Nanobody design against a Streptomyces cysteine-rich CPCC domain-containing protein

Target, the CPCC protein or possibly one domain of it: MSDSYPCPCCGHRVLSAMPSSYEICPVCFWEDDGAQFRWPTMSGGANKVSLIEAQRNYQDFGACDEHGRRYVRPPAEDEPLDPAWRPIDLTRDSFEDWAAEDRAPWPDDHSVLCWWLPTFWRRDHP

Starting nanobody, numbered sequentially along the chain: QVQLVESGGGLVQAGGSLRLSCAASGSIASFMFLGWYRQAPGKQRELVAAILGRYLIKYADSVKGRFTLSRDNAKNTVYLQMNSLKPEDTAVYYCNVDGRSYYWGQGTQVTVSS

Predicted structure:
């Protein structure tokens, strides 16, 4: 049986691996860039816009950015919105300073990077 | 544990160029953070440039447009091409990978004379 995972930008279960897969979402055209996933305010990775901006763009006009509007499609029946997924909320979700000298190593378990899961490693971080 | 060795430093006049190398003892292809730091006498170590993931490259404002970071996964080596060098670039340069708090090596000295 194949698993599917939510796109970090739109939340539809389109990815074949946990986020940081570098797959391109067919629904919103976001490329799942691991750096932009771990540091969602960073622009200029695989995507010109940051993940946070891409999430807003998807809500506003249905694509991660203006360029992507030409390439998106509605989610398929087997691509539902993941019921646990939600957009980033910076009043509740905390993210690292990417420049910090003592930043954590890249995790083997990517669920610790998923803000929508109880495994999120910065859930109670000041 | 991957070991890192910096090289390529030296004495150069202002306006000159140097290419620093960071040779790794093992594969660097899967690392999500590859960076160069520098420390001048009496100053804190500062991040100079980093590759984040596959595509994203960040530079300190003081070096943008003058320094270029790259990697060669086949040689397990990260390069810092430094052009238009200034006396304020004088420092010991260190590399680091994957954001780990590694034992910092000896680095490579860059000295830029006016």
């Amino acid at each position: 049986m194949s698993d599917s995972y939510p796109c970090p930008c739109c939340g539809h279960r389109v990815l074949s691996a946990m986020p940081s897969s570098y797959e391109i979402c067919p629904v919103c055209f976001w490329e799942d860039d691991g750096a932009q996933f771990r540091w969602p305010t960073m622009s200029g990775g695989a995507n010109k816009v940051s993940l946070i901006e891409a999430q807003r763009n998807y809500q506003d006009f249905g694509a991660c950015d203006e360029h992507g509007r030409r390439y998106v499609r509605p989610p398929a029946e087997d691509e539902p919105l993941d019921p646990a997924w939600r957009p980033i909320d910076l009043t509740r979700d905390s993210f690292e300073d990417w420049a910090a000298e003592d930043r954590a190593p890249w995790p083997d378990d990517h669920s610790v990077l998923c803000w929508w899961l109880p495994t999120f490693w910065r859930r109670d971080h000041p | 544990q991957v070991q890192l060795v910096e090289s390529g430093g030296g004495l150069v006049q202002a306006g000159g160029s140097l290419r620093l190398s960071c040779a790794a003892s093992g594969s660097i292809a899967s690392f999500m953070f590859l960076g160069w730091y520098r420390q001048a006498p009496g100053k804190q170590r500062e991040l100079v440039a980093a590759i984040l993931g596959r595509y994203l490259i960040k530079y300190a404002d003081s070096v943008k447009g003058r320094f270029t970071l790259s990697r060669d996964n086949a040689k397990n080596t990260v390069y810092l091409q430094m052009n238009s060098l200034k006396p304020e670039d004088t420092a010991v340069y260190y590399c680091n990978v994957d954001g780990r708090s590694y034992y910092w090596g000896q680095g490579t000295q860059v000295t830029v004379s006016s």

All structures and binding effects below were predicted by computation, and none was measured.

The first mutant carried D98V in the binder's CDR3, where the aspartate only grazed target A104, P105 and W106. It scored far below the starting design. No reliable bound model emerged, and such light contacts did not explain so large a loss.

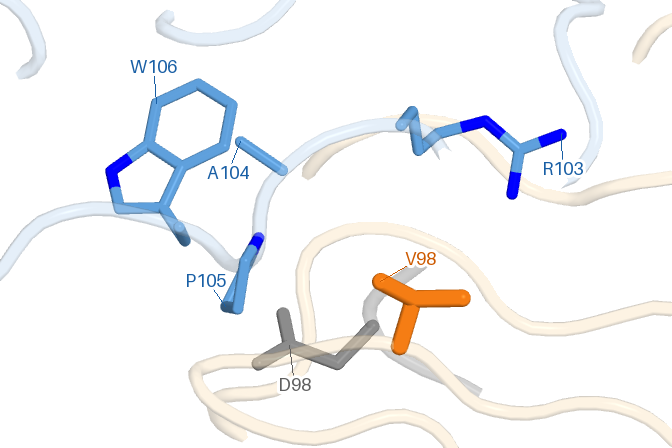
Binder D98V is overlaid on the earlier pose near target R103, A104, P105 and W106, with the old side chain gray, the new one orange and target residues blue. The close-ups each come from a single predicted structure, whose polar contacts are dashed; a bond that most other predictions lack is treated as absent in the text.

R54P and G99S were tried together. Binder R54, in CDR2, lay against target Y22 and hydrogen-bonded to it through the backbone, while G99 in CDR3 brushed target E101, D102 and R103. The pair ranked far worse, and its position on the target was uncertain. Proline lacks a backbone NH and serine allows fewer conformations than glycine, so either could have disturbed its loop.

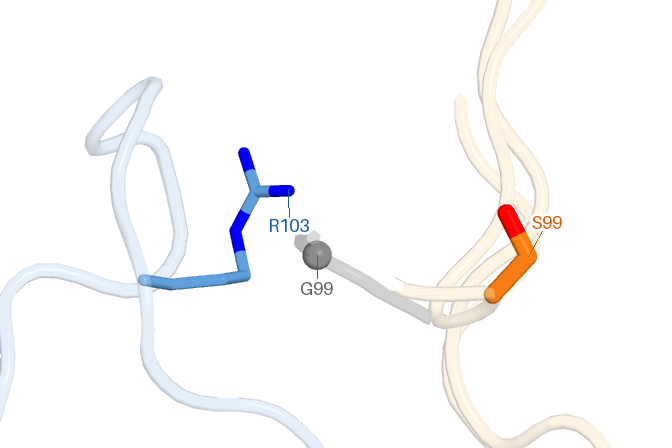
Binder G99S is overlaid on the earlier pose beside target R103.

K58L replaced a CDR2 lysine that rested against target M42 and W98. The mutation was predicted to be deleterious. Leucine kept both contacts, and binder R45 reached target E101, so the contacts gave no clear explanation. Lysine's longer, flexible chain may have suited this spot better despite its hydrophobic neighbors.

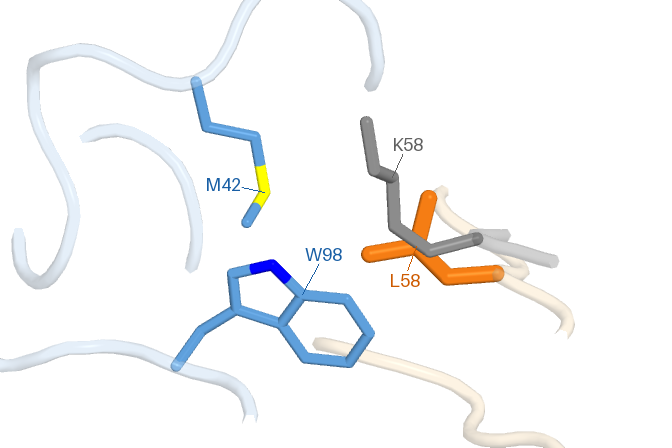
Binder K58L is shown with target M42 and W98.

The next mutant combined F33Y, at a CDR1 phenylalanine lying against target R103, with D98S, at the aspartate that skimmed target A104 through W106. It scored below the starting design. The pose shifted, with the tyrosine still against R103 and the serine only grazing that arginine. The added hydroxyl or the lost negative charge could each have been responsible.

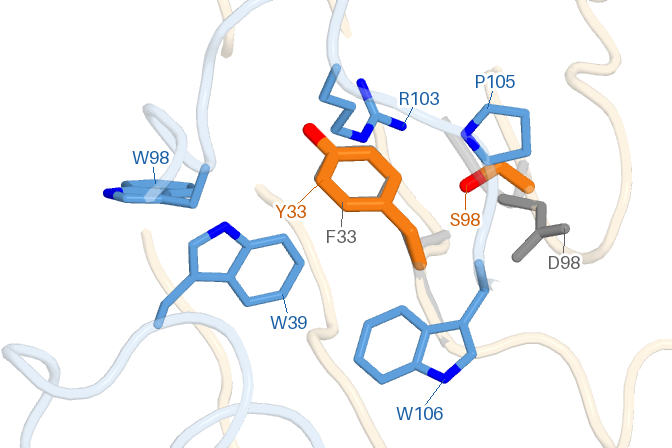
Binder F33Y and D98S are shown with target W39, W98, R103, P105 and W106.

L52I altered a CDR2 leucine nestled among target W39, M42 and W98, and R100Y altered a CDR3 arginine touching target P105. The modelled interface deteriorated sharply. Both new residues kept the same partners, and binder Y37 and R45 met target E101, while binder L56 lost target G45. Isoleucine's branching near the backbone or tyrosine's rigid ring may have fitted poorly, but the contacts did not settle it.

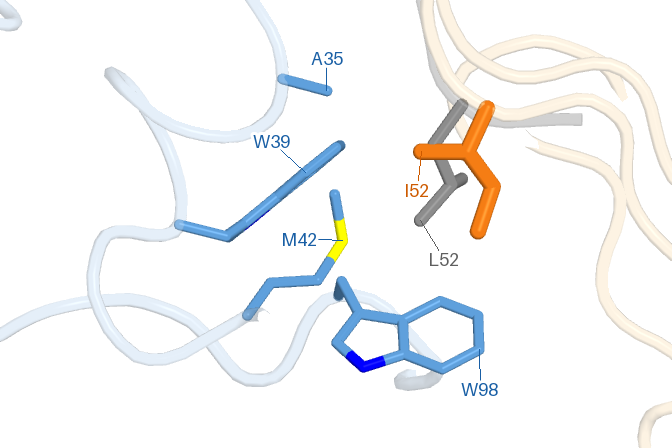
Binder L52I is shown with target A35, W39, M42 and W98.

S101Y and Y102K changed neighboring CDR3 residues, neither of which had a lasting contact with the target. This mutant ranked better and became the best design so far. Binder Y101 just reached target P105, while K102 lay against P105 and hydrogen-bonded to the backbone of target E101 and R103, despite the nearby positive charge of R103. Binder Y37 also gained a hydrogen bond to the target A99 backbone and a contact with E101, and binder N96 bonded to R103. The lysine's bonds were a plausible source of the gain, although neither mutation was tested alone.

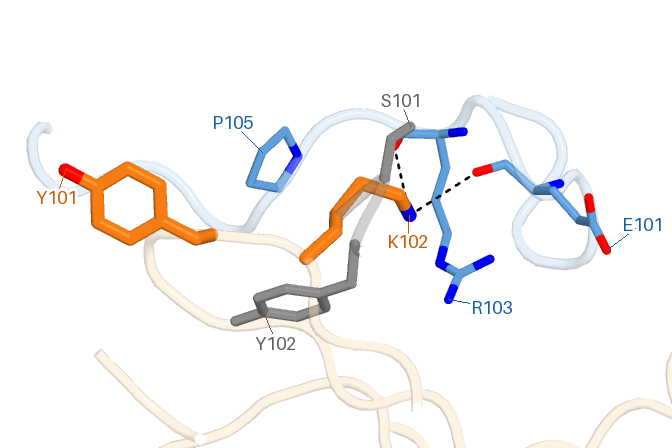
Binder Y102K and S101Y are shown with target E101, R103 and P105, with the old binder overlaid on the new pose.

R100G removed a CDR3 arginine that, in the updated model, formed a salt bridge with target D108. The mutation was predicted to be beneficial and joined S101Y and Y102K in the best design so far. Glycine only brushed target P105 and W106, but the loop's contacts rearranged. Binder D98 gave up a salt bridge with target R103, settled against P105 and W106, and hydrogen-bonded to the W106 backbone, while binder G99 lost its own bond to that backbone. Glycine's small size and flexibility probably allowed a fit worth more than the lost interactions.

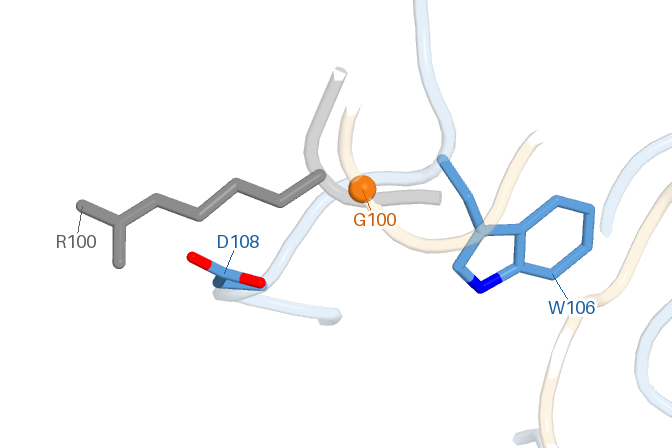
Binder R100G is shown with target W106 and D108.

L56W was paired with K102L. Binder L56, in CDR2, covered target M42, G44 and G45, and K102 bonded to the backbone of target E101 and R103. The mutant scored far below the best design so far. Tryptophan kept the leucine's contacts and added a hydrogen bond to the target S43 backbone, while L102 touched target R103 and P105 without hydrogen bonds. Losing the lysine's bonds was a likely cost, though tryptophan's bulk may also have mattered.

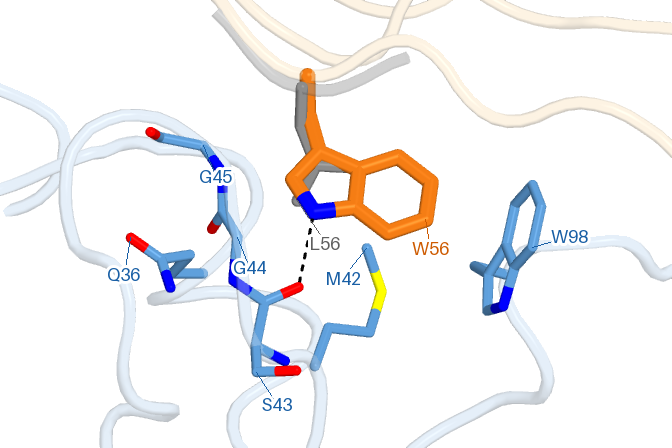
Binder L56W is shown with target Q36, M42, S43, G44, G45 and W98.

Y55R replaced a CDR2 tyrosine that sat against target Y22, E31, G45 and A46 and hydrogen-bonded to E31. It was expected to hurt binding. Arginine formed a salt bridge with E31 and stayed against G45 and A46, but lost Y22. Pairing charges apparently did not make up for the aromatic ring's fit.

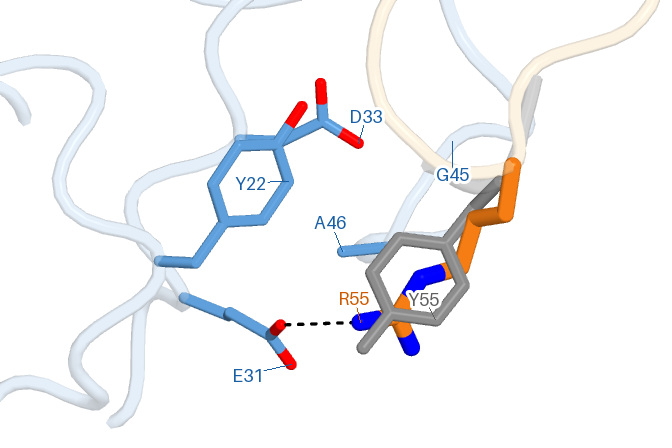
Binder Y55R is shown with target Y22, E31, D33, G45 and A46.

Y55M put methionine in place of the same tyrosine, with its contact to target Y22 and its bond to target E31. The result ranked worse than the best design so far. Methionine retained only target G45 and A46. Together with the arginine result, this suggested that neither charge nor hydrophobicity could substitute for a ring bearing a hydroxyl.

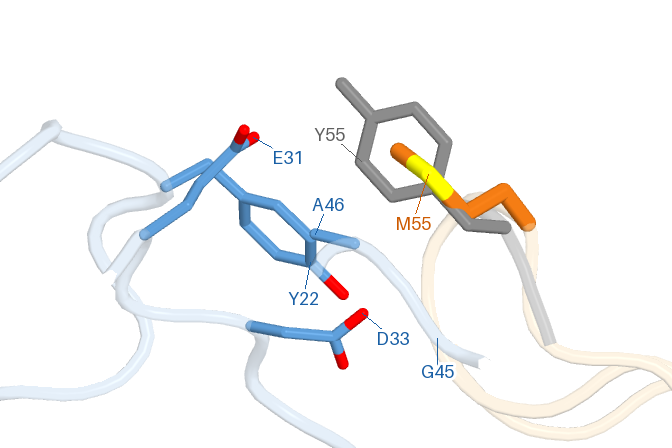
Binder Y55M is shown with target Y22, E31, D33, G45 and A46.

F33I and Y55N replaced the binder's ring against target R103 and its ring beside target Y22 and E31. This combination was predicted to be strongly deleterious, and the binder could not be placed with confidence. Asparagine was probably too short to cover the tyrosine's site and isoleucine offered R103 no flat face, but their effects could not be separated.

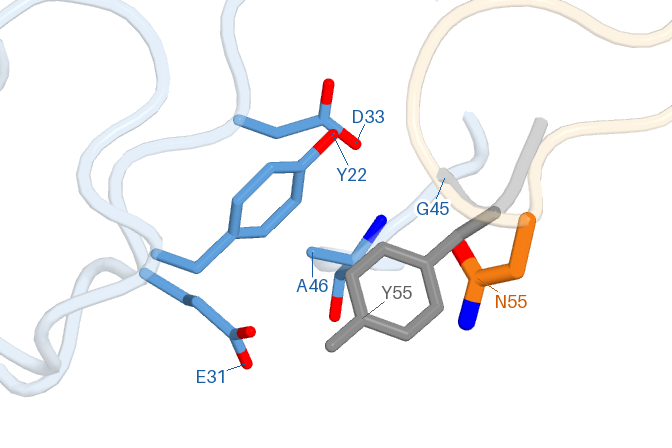
Binder Y55N is shown with target Y22, E31, D33, G45 and A46.

G53A and G100F added side chains to two binder glycines, one in CDR2 grazing target Y22 and A35, the other in CDR3 grazing target P105 and W106. The modelled interface deteriorated greatly. Alanine met target G34, A35 and W106, while binder M32 lost target Y22 and G34. Phenylalanine reached target D108, and binder D98 traded its W106 backbone bond for the earlier salt bridge with R103. The alanine may have crowded M32, and the phenylalanine may have undone the loop arrangement that glycine allowed.

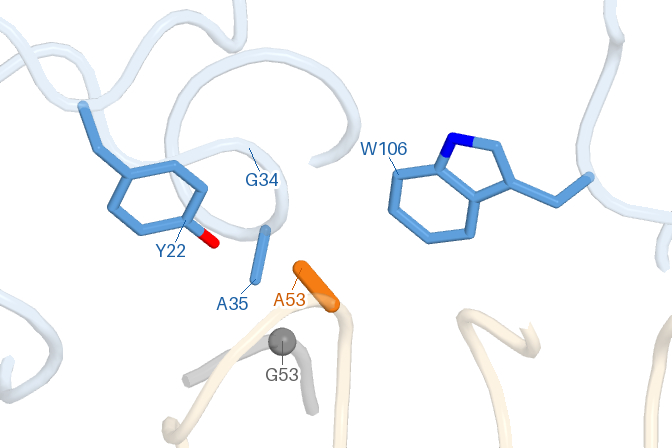
Binder G53A is shown with target Y22, G34, A35 and W106.

M32E changed a CDR1 methionine touching target Y22, G34 and W106, and K102R changed the lysine bonded to the target's E101 and R103 backbone. The pair scored below the best design so far. Arginine reproduced the lysine's contacts, whereas glutamate kept only W106. This pointed tentatively to the cost of placing a charge among aromatic residues.

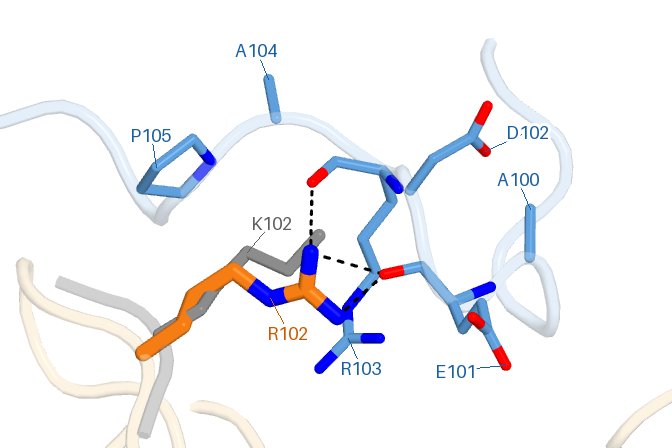
Binder K102R is shown with target A100 through P105.

G100R restored the original arginine at the glycine beside target P105 and W106, while K102N shortened the residue bonded to the backbone of target E101 and R103. The mutant ranked far worse. Binder R100 regained its salt bridge with target D108, and binder D98 returned to target R103 and no longer rested against W106. Asparagine only skimmed target E101, R103 and P105. Both earlier gains seemed to have been reversed.

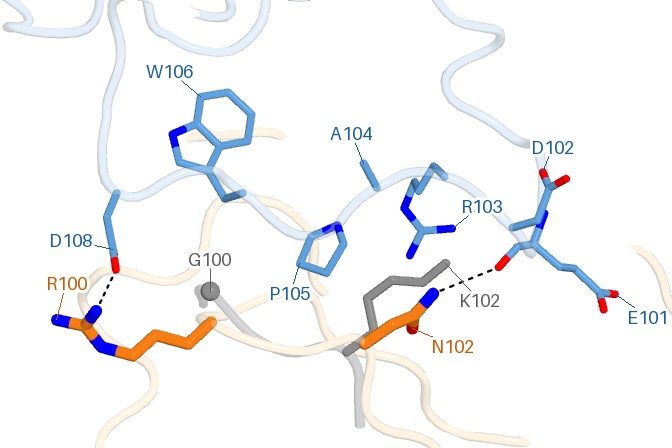
Binder K102N and G100R are shown with target E101 through W106 and D108.

F33G removed the binder's ring from target R103. It was expected to hurt binding substantially. Glycine made no lasting contact, and although binder L56 gained target A35, binder Y37 lost target A99 and E101 and binder R45 lost E101. The phenylalanine therefore seemed to help hold this stretch of the target against the nanobody framework.

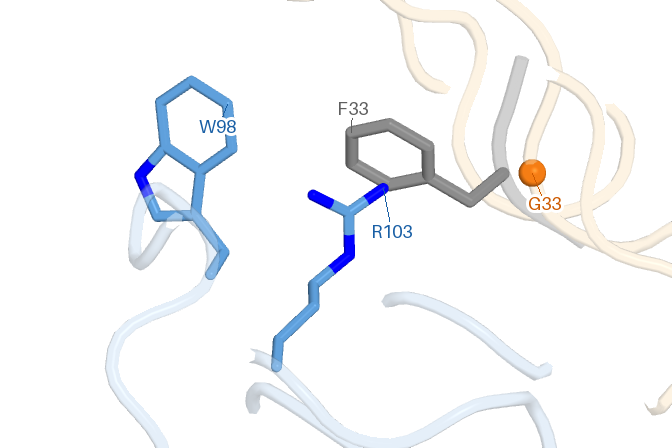
Binder F33G is shown with target W98 and R103.

D98W replaced the aspartate that now lay against target P105 and W106 and bonded to the W106 backbone. It scored far below the best design so far. Tryptophan spread over target R38, W39, R103, P105 and W106, and binder G99 regained its bond to W106. However, binder Y37 lost its bond to target A99, N96 its bond to R103, and R45 its contact with E101. The large ring probably displaced these partners, and as with valine and serine, the aspartate's compact, charged group was missing.

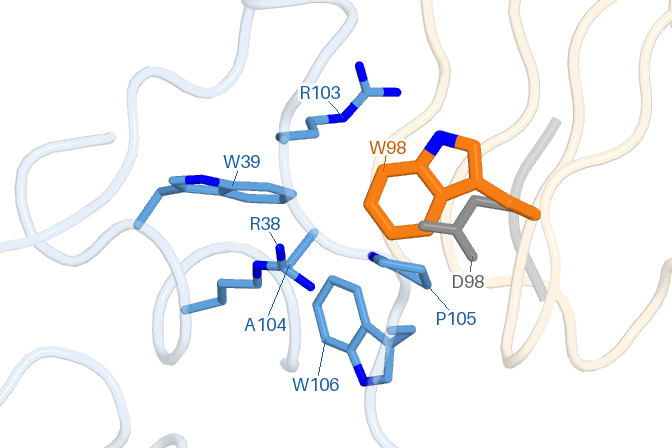
Binder D98W is shown with target R38, W39 and R103 through W106.

The best design overall carried R100G, S101Y and Y102K. It ranked far better than the start, and its interface was predicted with confidence.

Final nanobody: QVQLVESGGGLVQAGGSLRLSCAASGSIASFMFLGWYRQAPGKQRELVAAILGRYLIKYADSVKGRFTLSRDNAKNTVYLQMNSLKPEDTAVYYCNVDGGYKYWGQGTQVTVSS

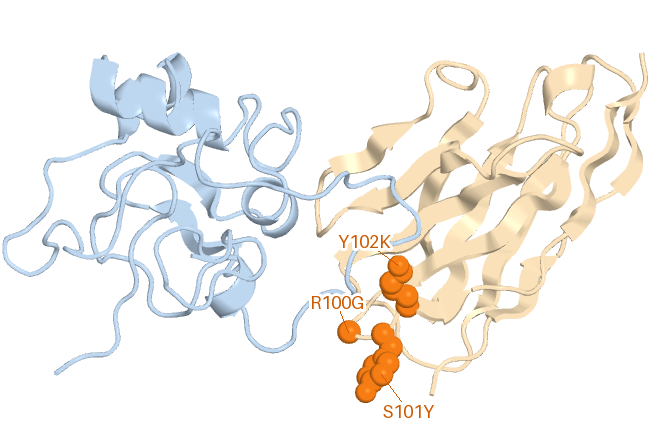
The final complex is shown with the target pale blue, the binder pale orange and the side chains that differ from the start as orange spheres.

Against this target, the predictions favored keeping CDR1 and CDR2 as they began. Binder F33 supplied an aromatic face for target R103, and Y55 supplied a ring for target Y22 and a hydroxyl for E31. Binder M32 placed an uncharged chain against target Y22, G34 and W106, while L52, L56 and the long chain of K58 surrounded target M42. Framework Y37, R45, L47 and W104, with N96 in CDR3, held the target stretch from W98 to R103, though none was mutated.

In CDR3, the predictions favored aspartate at binder position 98, glycine at 100, and a long hydrogen-bond donor such as lysine at 102 to reach the target backbone. They weighed against removing the rings at binder positions 33 and 55 and against bulk at 98 or 100. Paired mutants also suggested avoiding charge at 32, proline at 54 and a side chain at 53. An added salt bridge or wider contact was no guarantee of better predicted binding when it came at the expense of the existing fit.